Student: The target is a helix-turn-helix transcriptional regulator from Gammaproteobacteria.

Target sequence: MSNLQQPTLAVDRIISRAEFRSLTGISRTTEWRLSQKGLLPDCVIIDNVNLGYRESSYGIWLDKNSFAA

Starting nanobody, with both chains numbered sequentially: QVQLVESGGGLVQPGGSLRLSCAASGFTFSKYIFFSMGWFRQAPGQGLEAVAAITSYRDTTYYADSVKGRFTISRDNSKNTLYLQMNSLRAEDTAVYYCAARMITLDPDDSIVDYWGQGTLVTVSS

Tutor: All structures and changes in binding here are computed, not measured.

Student: The binder's A100 and D114, in CDR3, both rest against target F67. Would A100L+D114F be considered an affinity-maturing change?

Tutor: No, it is predicted to erode affinity severely. The model cannot place this design reliably, so its new contacts are unknown. Both side chains grow and may crowd F67, and a negative charge also disappears, but neither mutation can be blamed individually.

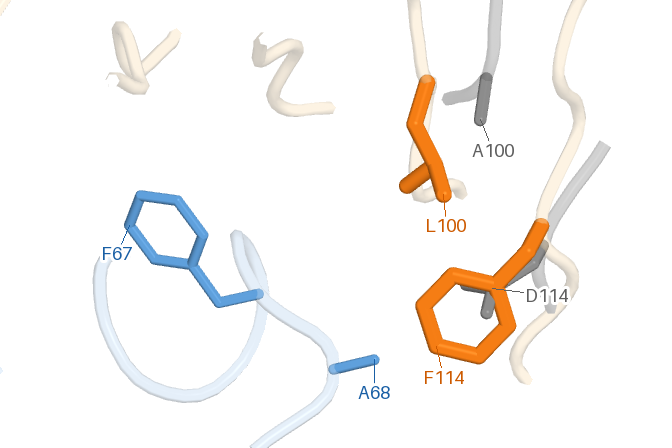
A100L+D114F is shown near target F67 and A68, with old side chains gray, new ones orange and target residues blue. Only one of the repeated predictions is pictured each time, with dashes for its possible hydrogen bonds; the text counts only contacts that most of the models share.

Student: What consequence does D114K, at that same contact with target F67, have for binding?

Tutor: Predicted binding becomes much weaker, with no dependable bound arrangement. This mutation stands alone, so position 114 is sensitive in its own right. The short, acidic aspartate may support a CDR3 shape that a long, positive lysine disrupts.

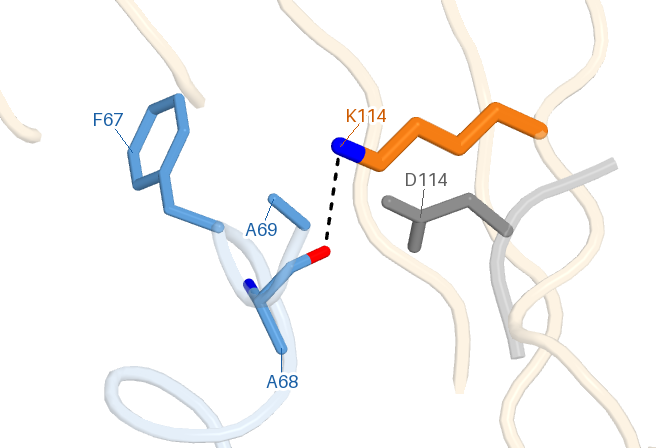
D114K is shown beside target F67, A68 and A69.

Student: Binder F35 in CDR1 contacts target W61, L62 and N65, and its backbone hydrogen-bonds to S66. Binder I112 in CDR3 also meets N65. Is binding enhanced by F35H+I112F?

Tutor: No, it is predicted to be greatly diminished, and the complex is too uncertain to read. Polar histidine may suit the tryptophan and leucine surface poorly, or the new ring at 112 may be too bulky.

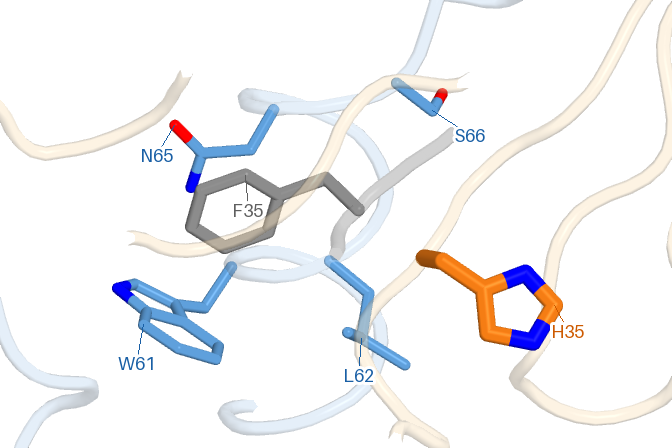
F35H is shown with target W61, L62, N65 and S66.

Student: Binder I104 in CDR3 lies against target L34 and W61. In short, what is the expected effect of I104L?

Tutor: It is expected to enhance binding, and this design becomes the parent sequence. Leucine keeps the L34 contact but loses W61, while binder D110 stops packing against target R33. Those losses do not explain the gain. Perhaps leucine, similarly hydrophobic but branched farther from the backbone, sits more comfortably in the loop.

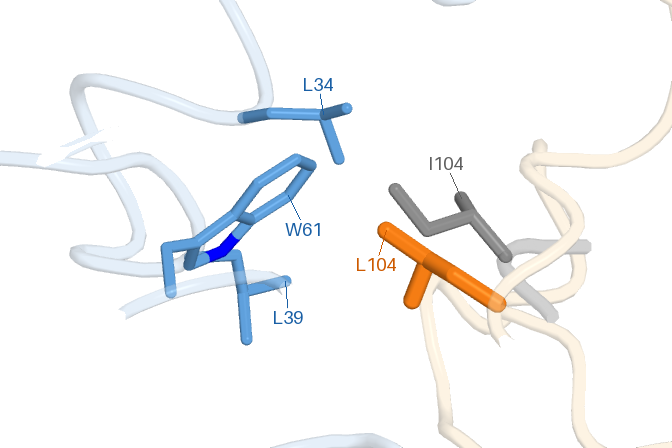
I104L is shown among target L34, L39 and W61.

Student: In the binder's CDR3, A100 contacts target F67 and D109 grazes target K37. Would A100V+D109Y mature affinity?

Tutor: No, modelled affinity erodes relative to the parent sequence. Valine still meets F67, tyrosine finds no lasting partner, and binder D107 gains a salt bridge to target R33. The contacts offer no clear cause, though valine may fit tightly where alanine fits easily.

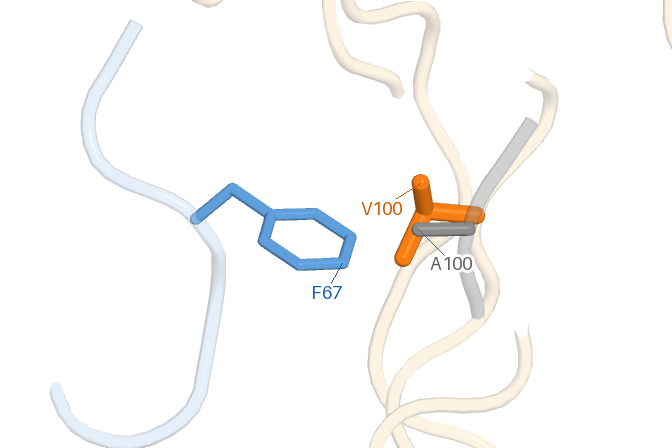
A100V is shown next to target F67.

Student: Binder L104 leans on target L34. What consequence does L104H have for binding?

Tutor: Binding is predicted to become far weaker, and no trustworthy placement emerges. The likely reason is that target L34 favors an aliphatic neighbor, and histidine's flat, polar ring is a poor substitute.

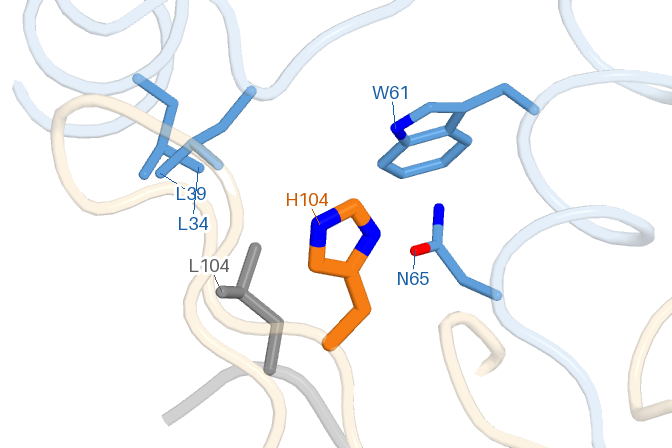
L104H is laid onto the parent sequence's pose, near target L34, L39, W61 and N65.

Student: Binder A101 in CDR3 only brushes target F67. Does A101R enhance binding?

Tutor: No, computed binding is sharply diminished, leaving no reliable contacts to inspect. A faint contact need not mean spare room: arginine may bring too much bulk and charge to the base of the loop.

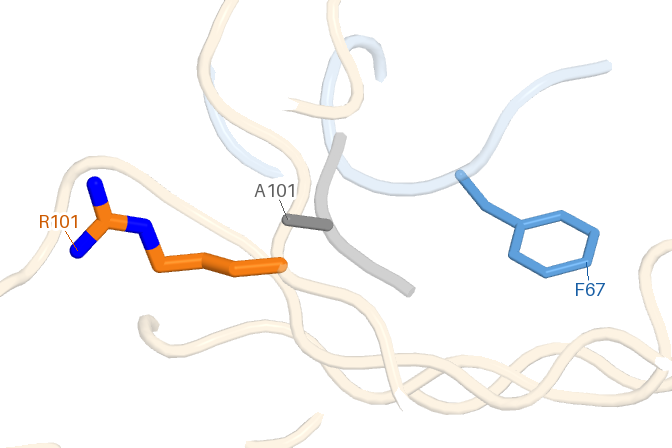
A101R is shown beside target F67.

Student: Binder R58 in CDR2 forms a salt bridge with target E55, and binder L104 contacts target L34. Briefly, what should I expect from R58Q+L104N?

Tutor: It is expected to diminish binding greatly, and the bound structure is uncertain. Neutral glutamine cannot keep the salt bridge, and asparagine puts a polar amide at a hydrophobic contact. That agrees with L104H, but the cost of R58Q alone remains unknown.

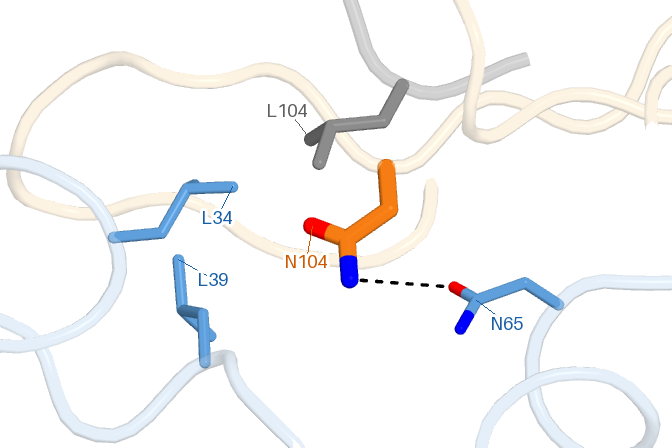
L104N is shown with target L34, L39 and N65.

Student: Binder Y57 in CDR2 hydrogen-bonds to target E55 and lies against E55, Y58 and L62. Binder I112 touches target N65. Would Y57F+I112Y count as affinity-maturing?

Tutor: No, predicted affinity erodes badly, without a credible docking arrangement. Phenylalanine lacks tyrosine's hydrogen-bonding hydroxyl, and position 112 again receives a large ring. Either could be responsible.

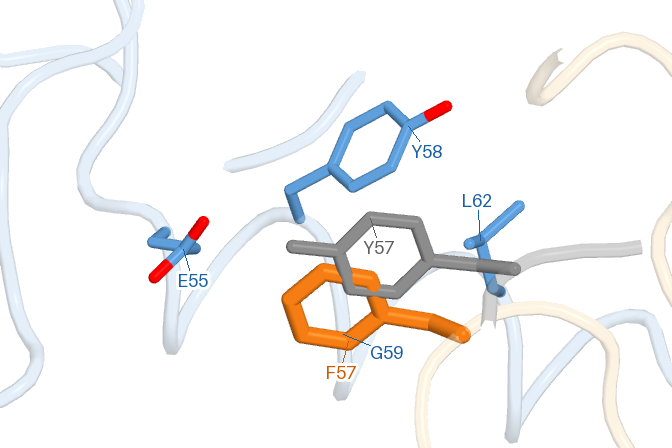
Y57F is shown with target E55, Y58, G59 and L62.

Student: In the binder's CDR1, F29 skims target T24 and G25, while S36 contacts target S66 and hydrogen-bonds to the F67 backbone. What does F29S+S36G do to binding?

Tutor: Predicted binding becomes stronger, and both mutations join I104L in the parent sequence. S29 still skims the same residues, while G36 loses the hydrogen bond and only grazes F67. In CDR2, binder T55 gains a hydrogen bond to target D63 and contact with S66, and binder Y57 reaches target G59. Smaller CDR1 residues may let CDR2 settle closer, though neither mutation can take sole credit.

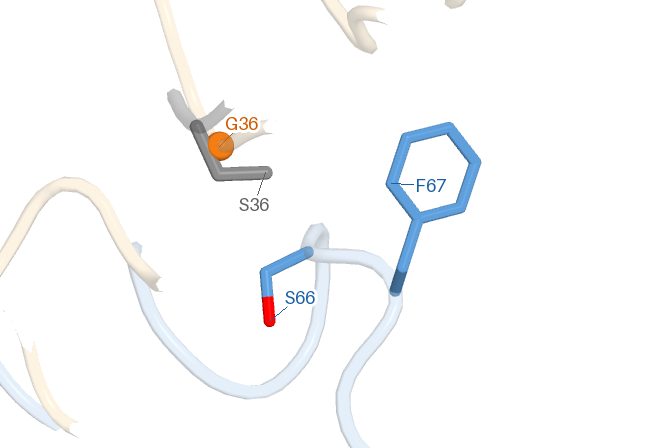
S36G is shown beside target S66 and F67.

Student: Binder Y57 hydrogen-bonds to target E55 and covers Y58, G59 and L62. In CDR3, binder D110 forms salt bridges with target R33 and K37 and rests against L34 and K37. Is binding enhanced by Y57R+D110S?

Tutor: No, it is diminished in the prediction. R57 retains G59 and L62 but loses E55 and Y58, and S110 makes only a hydrogen bond to R33. The backbone of binder L106 also gains a hydrogen bond to R33, but binder T55 loses its bond to target D63, and binder R58 its salt bridge to E55. The new hydrogen bonds probably cannot repay the lost charge pairing and aromatic packing.

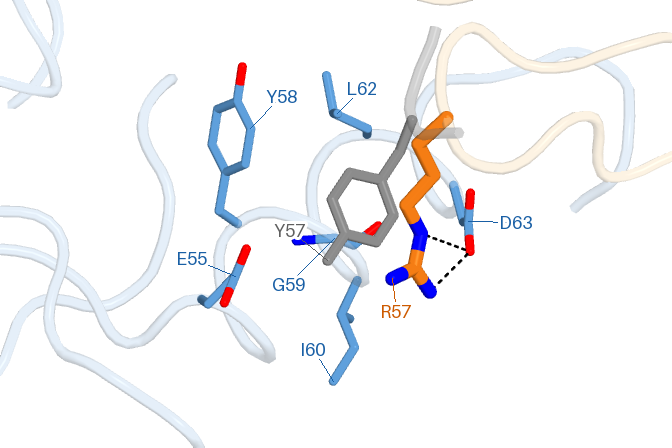
Y57R is shown near target E55, Y58, G59, L62 and D63.

Student: Binder G36 lightly touches target F67, and binder A100 sits against it. What is the expected effect of G36K+A100V?

Tutor: It is expected to diminish binding severely. Both new residues contact F67, and lysine forms a salt bridge with target D63 and a hydrogen bond to its backbone. However, binder T55 loses its bond to D63, and binder F35 and A53 lose target N65 and F67, respectively. Binder Y57 picks up target R13 and L23, while binder R58 comes near the like charge of R13. This suggests a shifted interface that costs more than the new salt bridge provides.

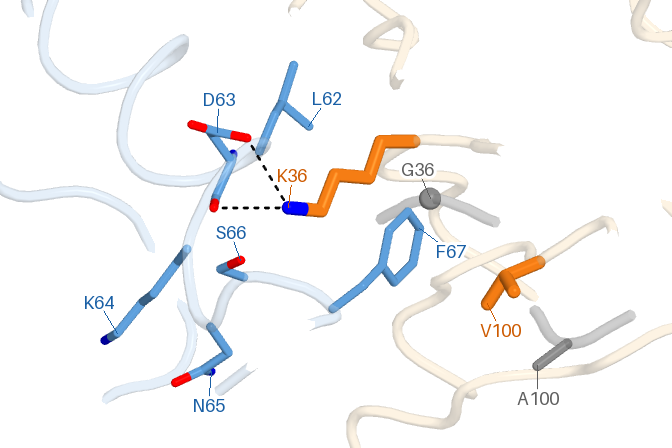
G36K+A100V is shown along target residues L62 through F67.

Student: Binder F34 in CDR1 has only marginal contact with target L62, as does binder D109 with target K37. Would F34Y+D109S be an affinity-maturing change?

Tutor: Yes, it is predicted to mature affinity, and both mutations enter the parent sequence. Y34 still just brushes L62, S109 has no persistent target partner, and binder S56 gains contact with L62. The benefit may come indirectly through loop positioning, and the two contributions cannot be separated.

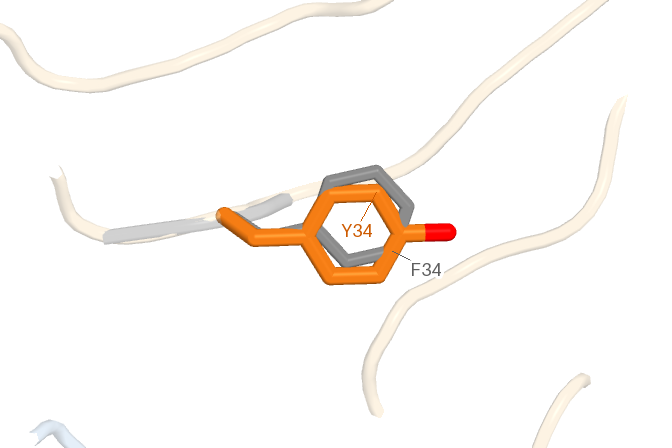
F34Y is shown with no target residue close enough to be drawn.

Student: In CDR3, binder R102 lies along target S66 and F67 and hydrogen-bonds to the S66 backbone. Binder D107 forms a salt bridge with target R33. What consequence does R102H+D107W have?

Tutor: Modelled binding becomes far weaker, and the binder's position is unresolved. Histidine probably lacks the reach for arginine's contacts, while tryptophan removes the negative charge facing R33. Either or both may matter.

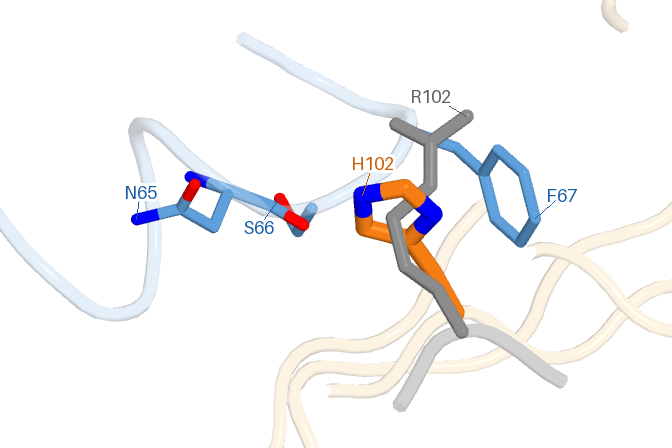
R102H is shown with target N65, S66 and F67.

Student: Binder M37 in CDR1 grazes target F67. Binder T55 hydrogen-bonds to target D63 and nestles against D63 and S66. Is binding enhanced by M37I+T55Y?

Tutor: No, it is predicted to be strongly diminished, with no convincing complex. Tyrosine is probably too long to reproduce threonine's close hydrogen bond, and branched isoleucine could disturb the nanobody's own packing.

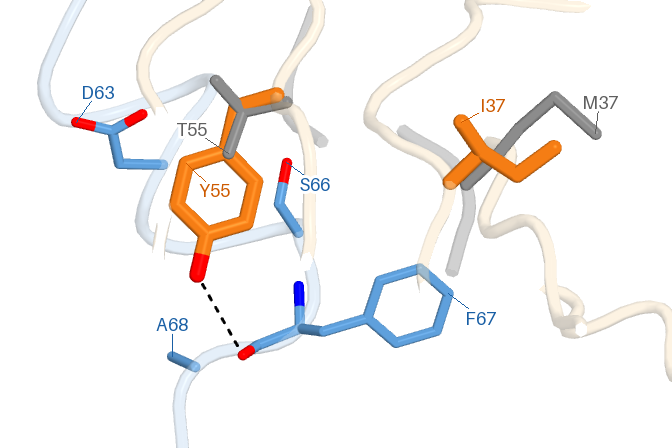
M37I+T55Y is shown near target D63, S66, F67 and A68.

Student: Binder I33 in CDR1 fits against target T24, I26 and W61, and binder D107 pairs with target R33. What is the short answer on I33W+D107W?

Tutor: It is expected to diminish binding greatly, and no contacts can be assigned with confidence. Tryptophan may overfill the space at 33. However, D107W also appears in the unfavorable R102H+D107W design, so it could account for much of both losses.

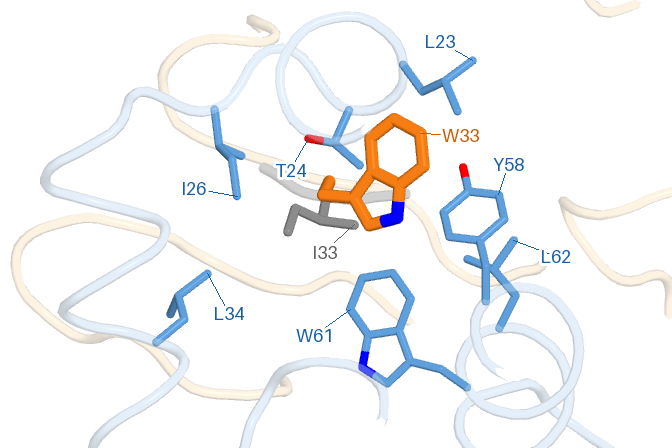
I33W is shown among target residues including T24, I26 and W61.

Student: Which design ranks highest overall?

Tutor: The one carrying F29S+F34Y+S36G+I104L+D109S. It is predicted to bind far better than the start, with a confidently modelled interface.

Its sequence: QVQLVESGGGLVQPGGSLRLSCAASGFTSSKYIYFGMGWFRQAPGQGLEAVAAITSYRDTTYYADSVKGRFTISRDNSKNTLYLQMNSLRAEDTAVYYCAARMLTLDPSDSIVDYWGQGTLVTVSS

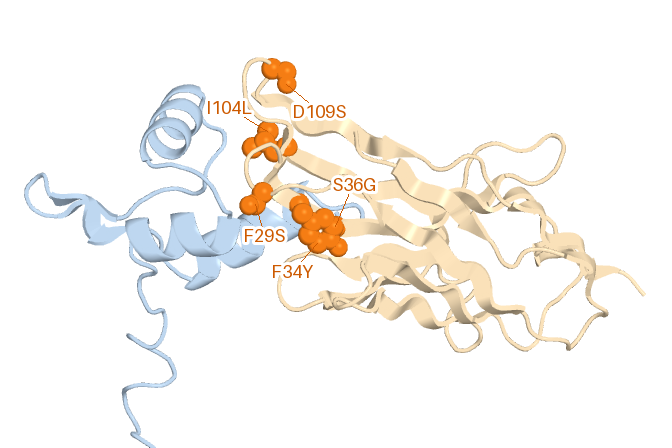
The whole final complex shows the target in pale blue and the binder in pale orange, with side chains that differ from the start as orange spheres.

Student: What does this target want from a binder?

Tutor: The predictions favor a close fit around target F67, supplied by binder F40, A53, A100, R102 and D114, with binder Y62 against neighboring A68. They also favor hydrophobic cover: binder I33 and F35 around target W61, and binder L104 and L106 on target L34. Leucine is the preferred residue among those tried at 104.

The favored polar contacts match the target's charges. In CDR2, the hydroxyl-bearing T55 and Y57 hydrogen-bond to target D63 and E55, respectively, and positive R58 also pairs with E55. In CDR3, acidic D107 and D110 meet target R33, with D110 also reaching target K37. Support for these comes from modelled contacts and paired mutations, so their individual worth is uncertain.

The predictions argue most directly against histidine at binder position 104, arginine at 101 and lysine at 114. Paired mutations also suggest keeping 36, 55 and 100 small, avoiding large rings at 33, 107 and 112, and not trading several established contacts for a new salt bridge.